The target is a halobacterial output domain-containing protein from Halorubellus, and the sequence used may be a single domain of it. The binding site comprised a stretch of β-strand, neighbouring helices and short loops, and the binder was a 120-residue nanobody. All structures and binding outcomes described here came from computation, not from experiment.

Target sequence: MNAPSFEPTFDADDGRYHLECSWDGRDQPGLVVIQAVADVLGRDPLDLEPLQATVDVDALTKLLTRHETPSLLVTFEYADATVTIDRSGSVTIDPD

Starting nanobody: QVQLQESGGGLVQAGGSLRLSCAASGSISSDDAMGWYRQAPGKQRELVAAISSKGVIIYANSVKGRFTISRDNAANTVYLQMNSLKPEDTAVYYCNVNDSIFGDGENTYWGQGTQVTVSS

Predicted starting complex, target first:
């Protein structure tokens, strides 16, 4: 039994880190963002600032998991990285 | 009471660029989100892009990589840089202020709209 992995993969073509998730399964958007950014930056997730100070995590989760919403993508700065996330499960991290 | 003044619309050839601006006056909270919606004839008004005062940005997937939203908090002004325009982008573009970036806030304000027409 393996724990879920939130290890983004570097893409040399765009210079960014990418991860694919499933929001209708076990993956929680707020947790994914924190752990993926920490992995990219090489930092302990517990040492990052609270994500809630940057974005309303409940509202973000509703946007990503509701079936009736248009296809949208959300971008924000968190912990020295730019995060882009959408409903398809695509997460992109661009470290500062 | 909030008043929104849009500018920057017009006629442009496909592949061209336009930059929309919207200045807000009146009692705007520093926590309000600013954004752009558009409505083509016979269609529902749809979100194009929104930005919070803390820099959280939302884009419609249809404009991903072509449009860039930004804001000047000191001037209460939001901008939409529209590149690689397509005929499908033809619409009236409305500036919006909302106390939620997700558009579900109690207080929402709309501009008069500015026409963007993209010819093939």
């Amino acid at each position: 039994m393996n724990a879920p992995s939130f290890e983004p993969t570097f893409d040399a073509d765009d210079g960014r880190y990418h991860l694919e998730c499933s929001w209708d399964g076990r993956d929680q958007p707020g947790l994914v963002v924190i752990q993926a950014v920490a992995d990219v930056l090489g930092r302990d997730p517990l040492d990052l600032e609270p994500l809630q100070a940057t974005v309303d995590v409940d509202a973000l989760t509703k946007l990503l998991t509701r079936h009736e919403t248009p296809s949208l993508l959300v971008t924000f700065e968190y912990a020295d990285a730019t995060v882009t996330i959408d409903r398809s499960g695509s997460v992109t991290i661009d470290p500062d | 009471q909030v008043q929104l003044q849009e500018s920057g619309g017009g006629l442009v050839q496909a592949g061209g660029s336009l930059r929309l601006s919207c200045a807000a006056s009146g009692s705007i909270s520093s926590d309000d989100a600013m954004g752009w919606y558009r409505q083509a004839p016979g269609k529902q008004r749809e979100l194009v892009a929104a930005i919070s005062s803390k820099g959280v940005i939302i884009y419609a997937n249809s404009v991903k990589g072509r449009f860039t939203i930004s804001r000047d908090n000191a001037a209460n002004t939001v901008y939409l840089q529209m590149n690689s325009l397509k005929p499908e982008d033809t619409a009236v573009y409305y500036c919006n202020v909302n106390d939620s970036i997700f558009g579900d806030g109690e207080n929402t304000y709309w501009g008069q709209g500015t026409q963007v027409t993209v010819s093939s």

Residues are numbered sequentially along each chain, without an antibody numbering scheme. In the starting model, the nanobody's Ile57, Tyr59 and Asn61 formed backbone-to-backbone hydrogen bonds with the target's Thr75, Leu73 and Ser71, respectively. In CDR2, Val56 lay against target Val55 and Phe76, and Ile58 against target Leu72 and Val74. Phe102 of CDR3 met the target's helical Ala59 and Leu63, while framework Leu47 and Lys64 rested on target Leu72 and Leu73. Each nanobody mutant was made from the running best and compared with it.

Ile57→Leu, in CDR2, was predicted to be beneficial. Leucine kept the backbone hydrogen bond to target Thr75 and added side-chain contact with that residue. It branches farther from the backbone than isoleucine, which may have improved its reach. The nanobody's Lys54 also gained a hydrogen bond to the backbone of target Ala53. This mutant became the running best.

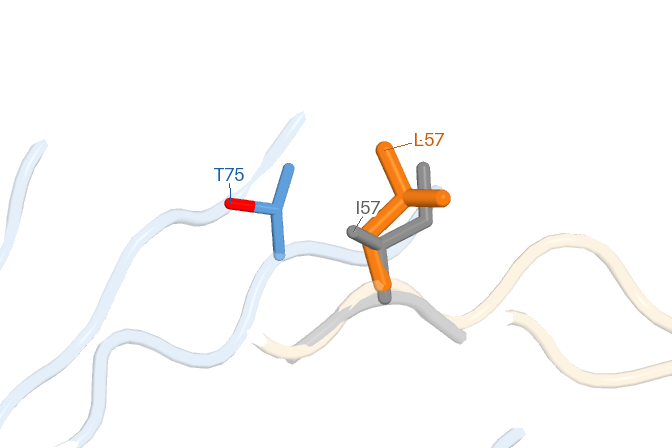
Ile57→Leu beside target Thr75, with the old side chain in gray, the new one in orange and the target in blue. In every panel, a dashed line is a polar contact in that particular model; a bond that most other predictions lack is treated as absent in the text.

Lys54→Leu + Val56→Ser was predicted to impair binding severely. No reliable complex was modelled, so the new contacts were unknown. Leucine's side chain cannot donate lysine's hydrogen bond to target Ala53, and serine offers little nonpolar surface where valine had met target Phe76. Either loss could have mattered, and the pair was discarded.

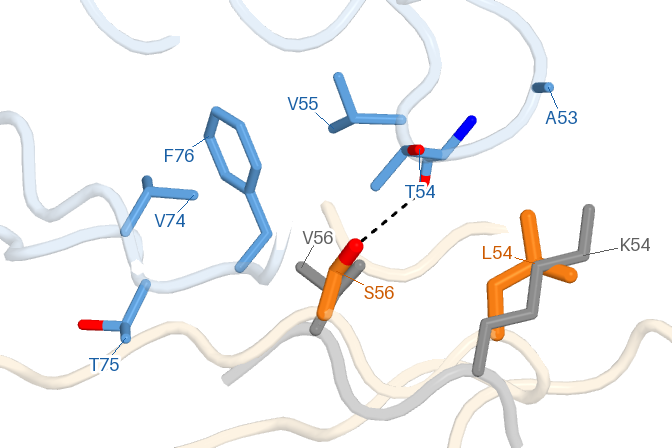
Lys54→Leu + Val56→Ser with target Ala53, Thr54, Val55 and Val74 to Phe76.

For Ile58→Pro + Phe102→His, the prediction was strongly deleterious, again without a trustworthy pose. In the running best, Ile58 covered target Leu72 and Val74, and Phe102 covered target Val55, Ala59, Leu60 and Leu63. Proline could have distorted the paired strand, while histidine is more polar than that greasy patch would seem to suit. Neither was kept.

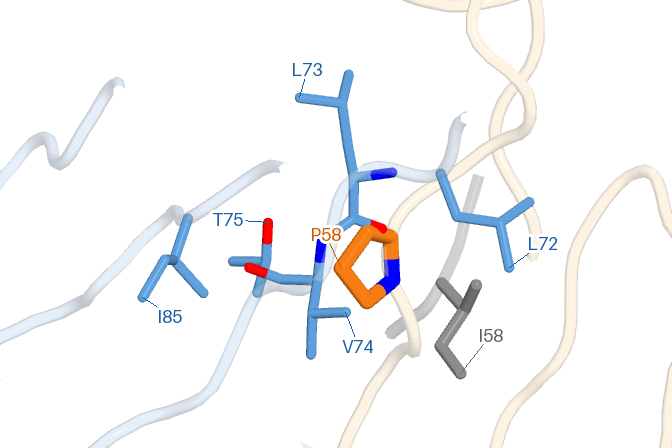
Ile58→Pro, laid onto the earlier design's pose, near target Leu72 to Thr75 and Ile85.

Phe102→Leu was predicted to be neutral. The smaller side chain kept target Leu63 and reached Lys62, but left Val55, Ala59 and Leu60. The nanobody's Lys54 lost its hydrogen bond, while its Ile58 gained contact with target Leu63 and its Asp104 formed a salt bridge with target Arg66. Gains and losses apparently balanced, and Phe102 stayed.

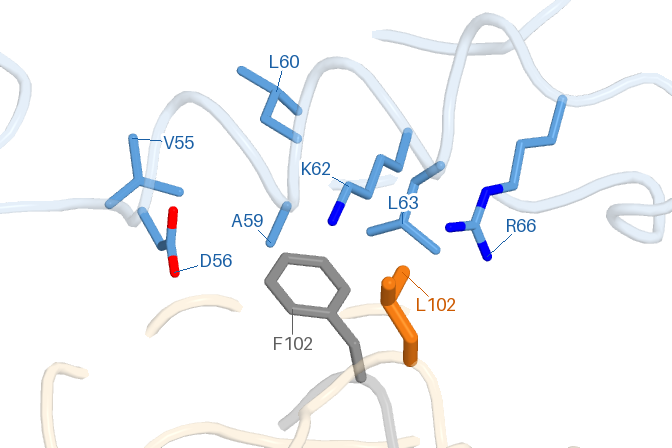
Phe102→Leu among target Val55, Ala59, Leu60, Lys62, Leu63 and Arg66.

Ile58→Val likewise left predicted binding about the same. Valine is one carbon shorter but still β-branched and nonpolar, and it reached the same target residues, Leu72 and Val74. With nothing gained, isoleucine was retained.

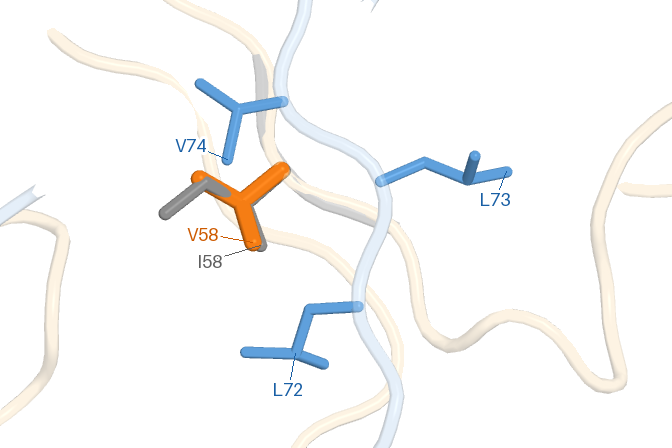
Ile58→Val facing target Leu72, Leu73 and Val74.

Leu57→Thr was predicted to impair binding. The backbone hydrogen bond to target Thr75 survived, but the side-chain contact disappeared. Like the original isoleucine, threonine branches close to the backbone, and its shortfall supported the idea that reach mattered here. Leu57 remained.

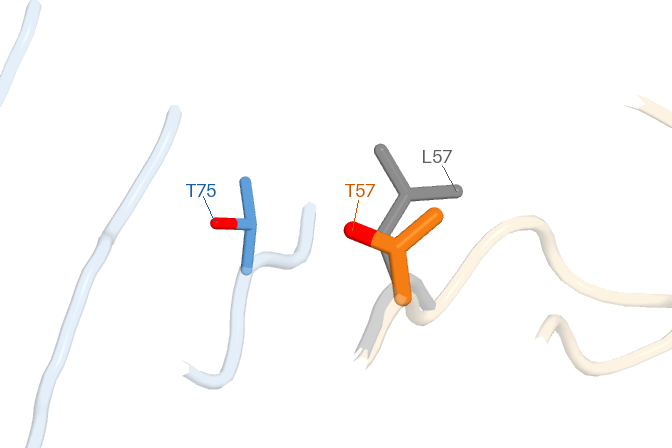
Leu57→Thr opposite target Thr75.

The CDR3 pair Ile101→Val + Asp104→Glu was predicted to improve binding. Neither residue at position 101 made steady contact with the target. Asp104 had made none in the running best either, whereas the longer glutamate just brushed target Lys62 and Arg66. Charge attraction was plausible, but such faint contacts could not settle the cause. Both mutations entered the running best.

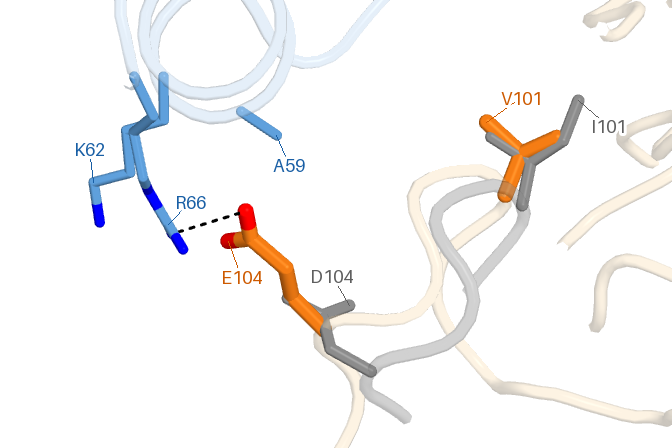
Ile101→Val + Asp104→Glu near target Ala59, Lys62 and Arg66.

Gly55→Pro + Tyr59→Phe, both in CDR2, was also predicted to be beneficial. Glycine had grazed target Thr75, and proline extended this light contact to Phe76 and Glu77. Phe59 kept tyrosine's backbone hydrogen bond to target Leu73. Proline may have stiffened the loop in a useful shape, although the two effects were not separated. The pair was carried forward.

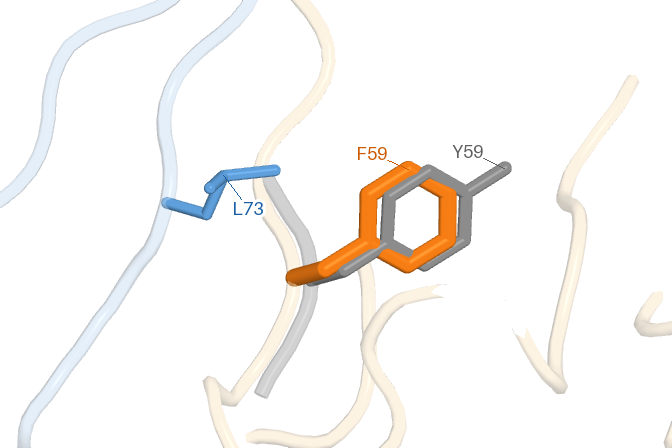
Tyr59→Phe alongside target Leu73.

Combining Ile58→Val + Phe102→Leu gave a neutral prediction. Val58 held target Leu72 but lost Val74, which Leu102 picked up in place of Leu63 while keeping Val55, Ala59 and Leu60. The nanobody's Val56 also gained contact with target Phe76. The nonpolar side chains seemed able to share out this surface in several ways, and the running best stood.

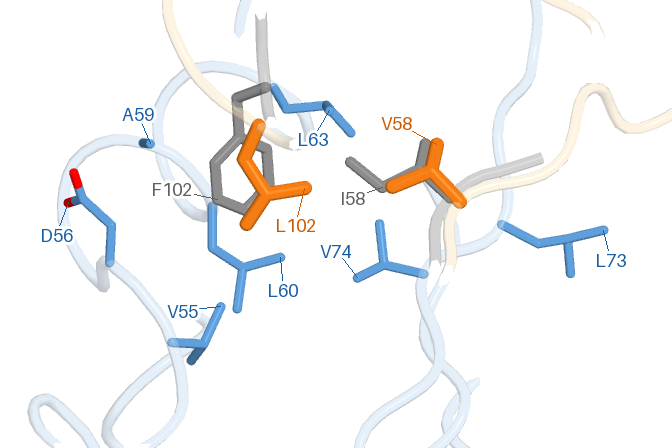
Ile58→Val + Phe102→Leu with target Val55, Ala59, Leu60, Leu63 and Val74.

Phe59→Trp + Phe102→Tyr was predicted to be neutral as well. Tryptophan kept the backbone bond to target Leu73 and added side-chain contact there. Tyrosine hydrogen-bonded to the backbone of target Asp56 and lay against Asp56, Ala59 and Leu63, but gave up Val55 and Leu60. The new contacts may merely have offset the lost ones, and the pair was not adopted.

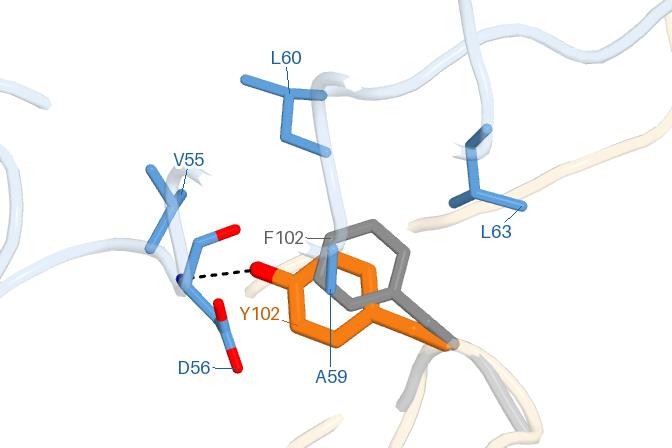
Phe102→Tyr near target Val55, Asp56, Ala59, Leu60 and Leu63.

Pro55→Leu was predicted to be deleterious. Leucine still skimmed target Thr75 and Phe76 but no longer Glu77, and the nanobody's Val56 gained contact with target Phe76. These small shifts explained little, which suggested that proline's value lay in restraining the loop. Proline was kept.

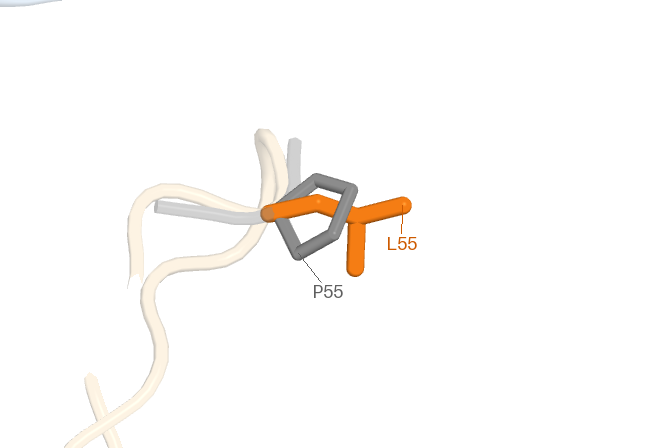
Pro55→Leu, with no target residue close enough to be drawn.

Ser52→Asn made no appreciable difference to predicted binding. Neither small polar residue at this CDR2 position touched the target consistently, and serine stayed.

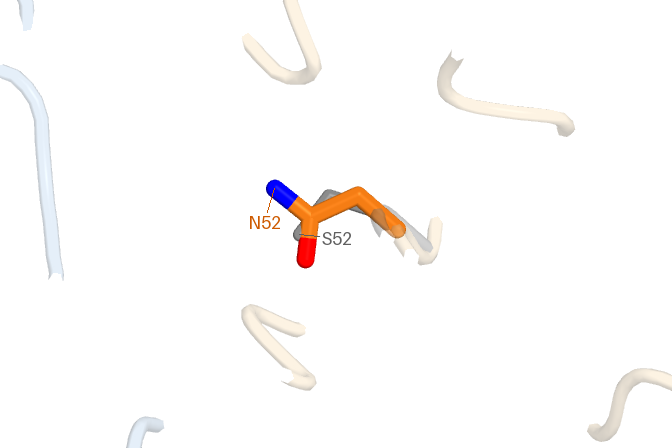
Ser52→Asn, with no target residue near enough to show.

With Val56→Phe + Phe102→Tyr, binding was predicted to be greatly impaired. Val56 had touched only target Val55, whereas Phe56 spread over Val55, Ala59, Leu60, Leu63, Val74 and Phe76. Tyr102 was left with target Lys62 and Leu63. The nanobody's Ile58 traded target Val74 for Leu63, its Phe59 gained side-chain contact with target Leu73, and its Lys54 lost the hydrogen bond. Since Tyr102 had been tolerated in another pairing, the likelier cause was the new ring at 56 crowding it off the patch. The mutant was set aside.

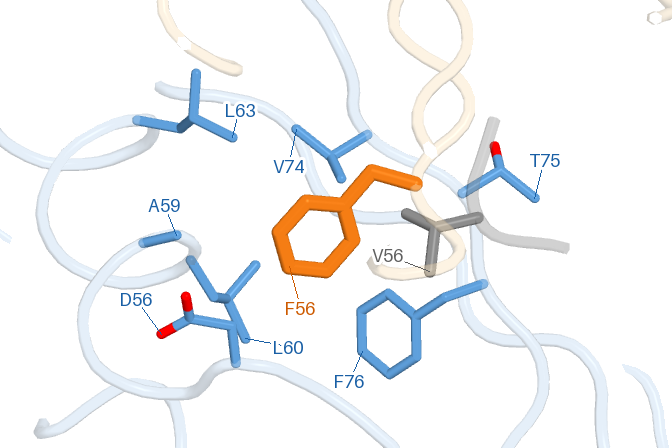
Val56→Phe amid target Ala59, Leu60, Leu63, Val74 and Phe76.

Leu57→Tyr + Phe59→Ser was predicted to be neutral. The backbone bonds to target Thr75 and Leu73 both persisted. Tyrosine also lay against Thr75, a contact that Leu57 no longer showed in the running best. Because backbone bonds need no particular side chain, even serine could apparently serve at 59, unless tyrosine masked a cost. Neither mutation was taken up.

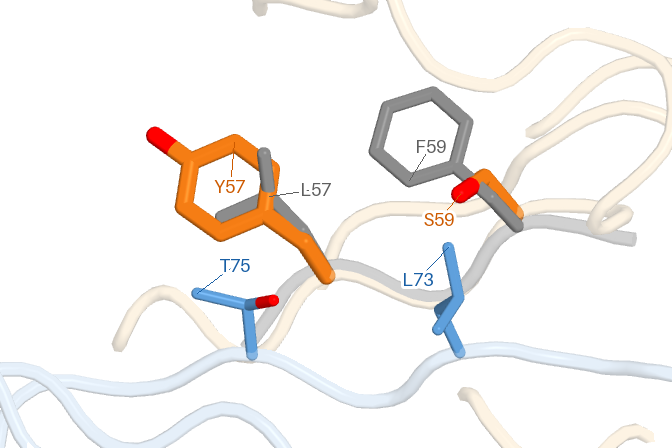
Leu57→Tyr + Phe59→Ser across from target Leu73 and Thr75.

Phe102→Lys was predicted to be severely deleterious. Phenylalanine had covered target Val55, Ala59, Leu60 and Leu63, but lysine made no lasting contact at all. Burying a charge among nonpolar residues is costly, which probably kept it away. Phe102 was retained.

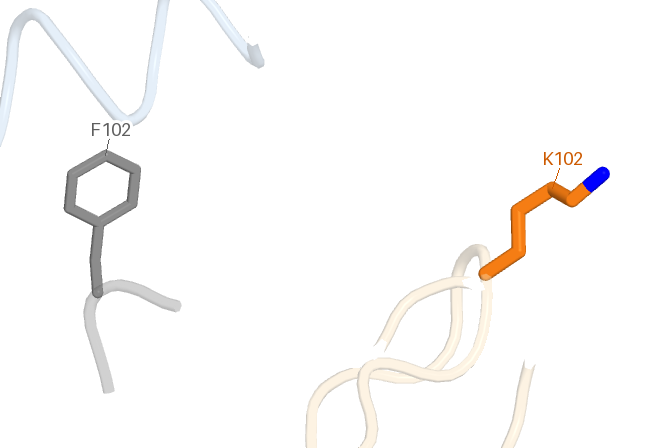
Phe102→Lys, with the old binder laid onto the new pose and no target residue close enough to be drawn.

Lys54→Arg + Pro55→Ser was predicted to impair binding. Arginine preserved the charge but lost the hydrogen bond to target Ala53, only grazing Ala53 and Thr54. Serine stayed lightly in touch with target Thr75 and Phe76 but not Glu77. The missing bond, a looser loop or both may have been responsible, and the running best was unchanged.

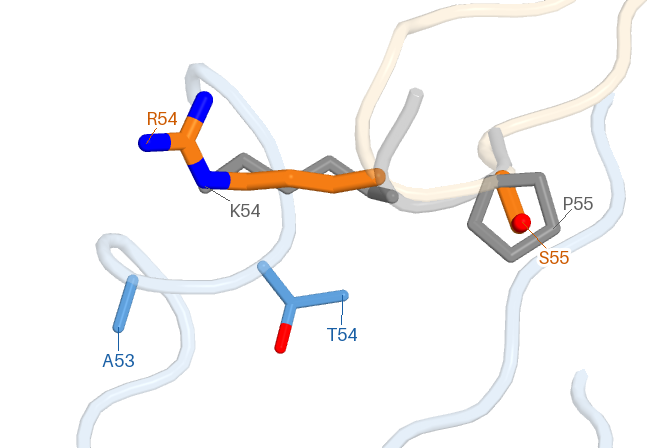
Lys54→Arg + Pro55→Ser near target Ala53 and Thr54.

Pro55→Gln + Ile58→Arg drew a strongly deleterious prediction, and no dependable pose emerged. Glutamine removed proline's constraint, while arginine put a long, charged side chain where isoleucine had met target Leu72 and Val74. Either could have contributed, and the pair was dropped.

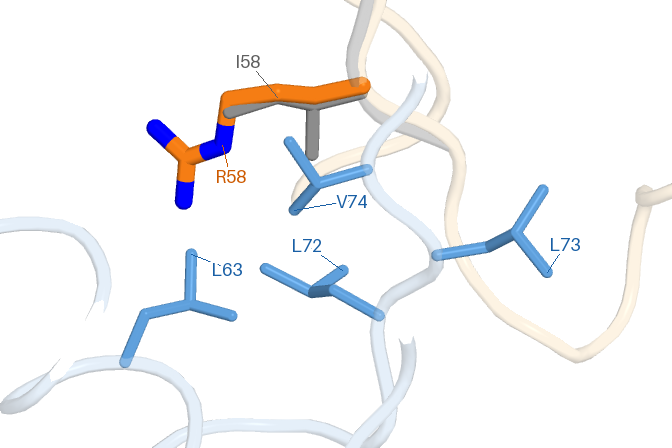
Ile58→Arg, laid onto the earlier design's pose, near target Leu63, Leu72, Leu73 and Val74.

The best design overall therefore carried Gly55→Pro + Ile57→Leu + Tyr59→Phe + Ile101→Val + Asp104→Glu. It was predicted to bind far better than the starting nanobody, and its interface was modelled with confidence.

Final nanobody: QVQLQESGGGLVQAGGSLRLSCAASGSISSDDAMGWYRQAPGKQRELVAAISSKPVLIFANSVKGRFTISRDNAANTVYLQMNSLKPEDTAVYYCNVNDSVFGEGENTYWGQGTQVTVSS

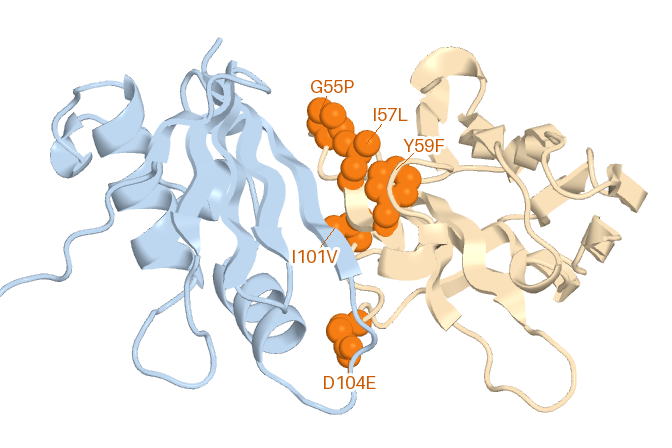
The final complex, with the target in pale blue, the nanobody in pale orange and the side chains that differ from the start as orange spheres.

Taken together, the predictions favored a binder that paired its backbone at 57, 59 and 61 with target Thr75, Leu73 and Ser71 and covered the adjoining nonpolar surface. That meant isoleucine or valine at nanobody position 58, facing target Leu72 and Val74, and a sizeable hydrophobic residue at 102, facing target Val55, Ala59, Leu60 and Leu63. Phenylalanine and leucine both served there, as did tyrosine in one pairing. Leucine was preferred to isoleucine or threonine at 57, while 59 appeared permissive. Around this core, the favored design held Pro55, a compact Val56, Lys54 bonded to target Ala53, and Glu104 near target Lys62 and Arg66, though their individual contributions were less certain.

The predictions argued against lysine at nanobody position 102 and against replacing Pro55. On the weaker evidence of double mutants, they also disfavored proline or arginine at 58, histidine at 102, serine or a bulky ring at 56, and the loss of Lys54.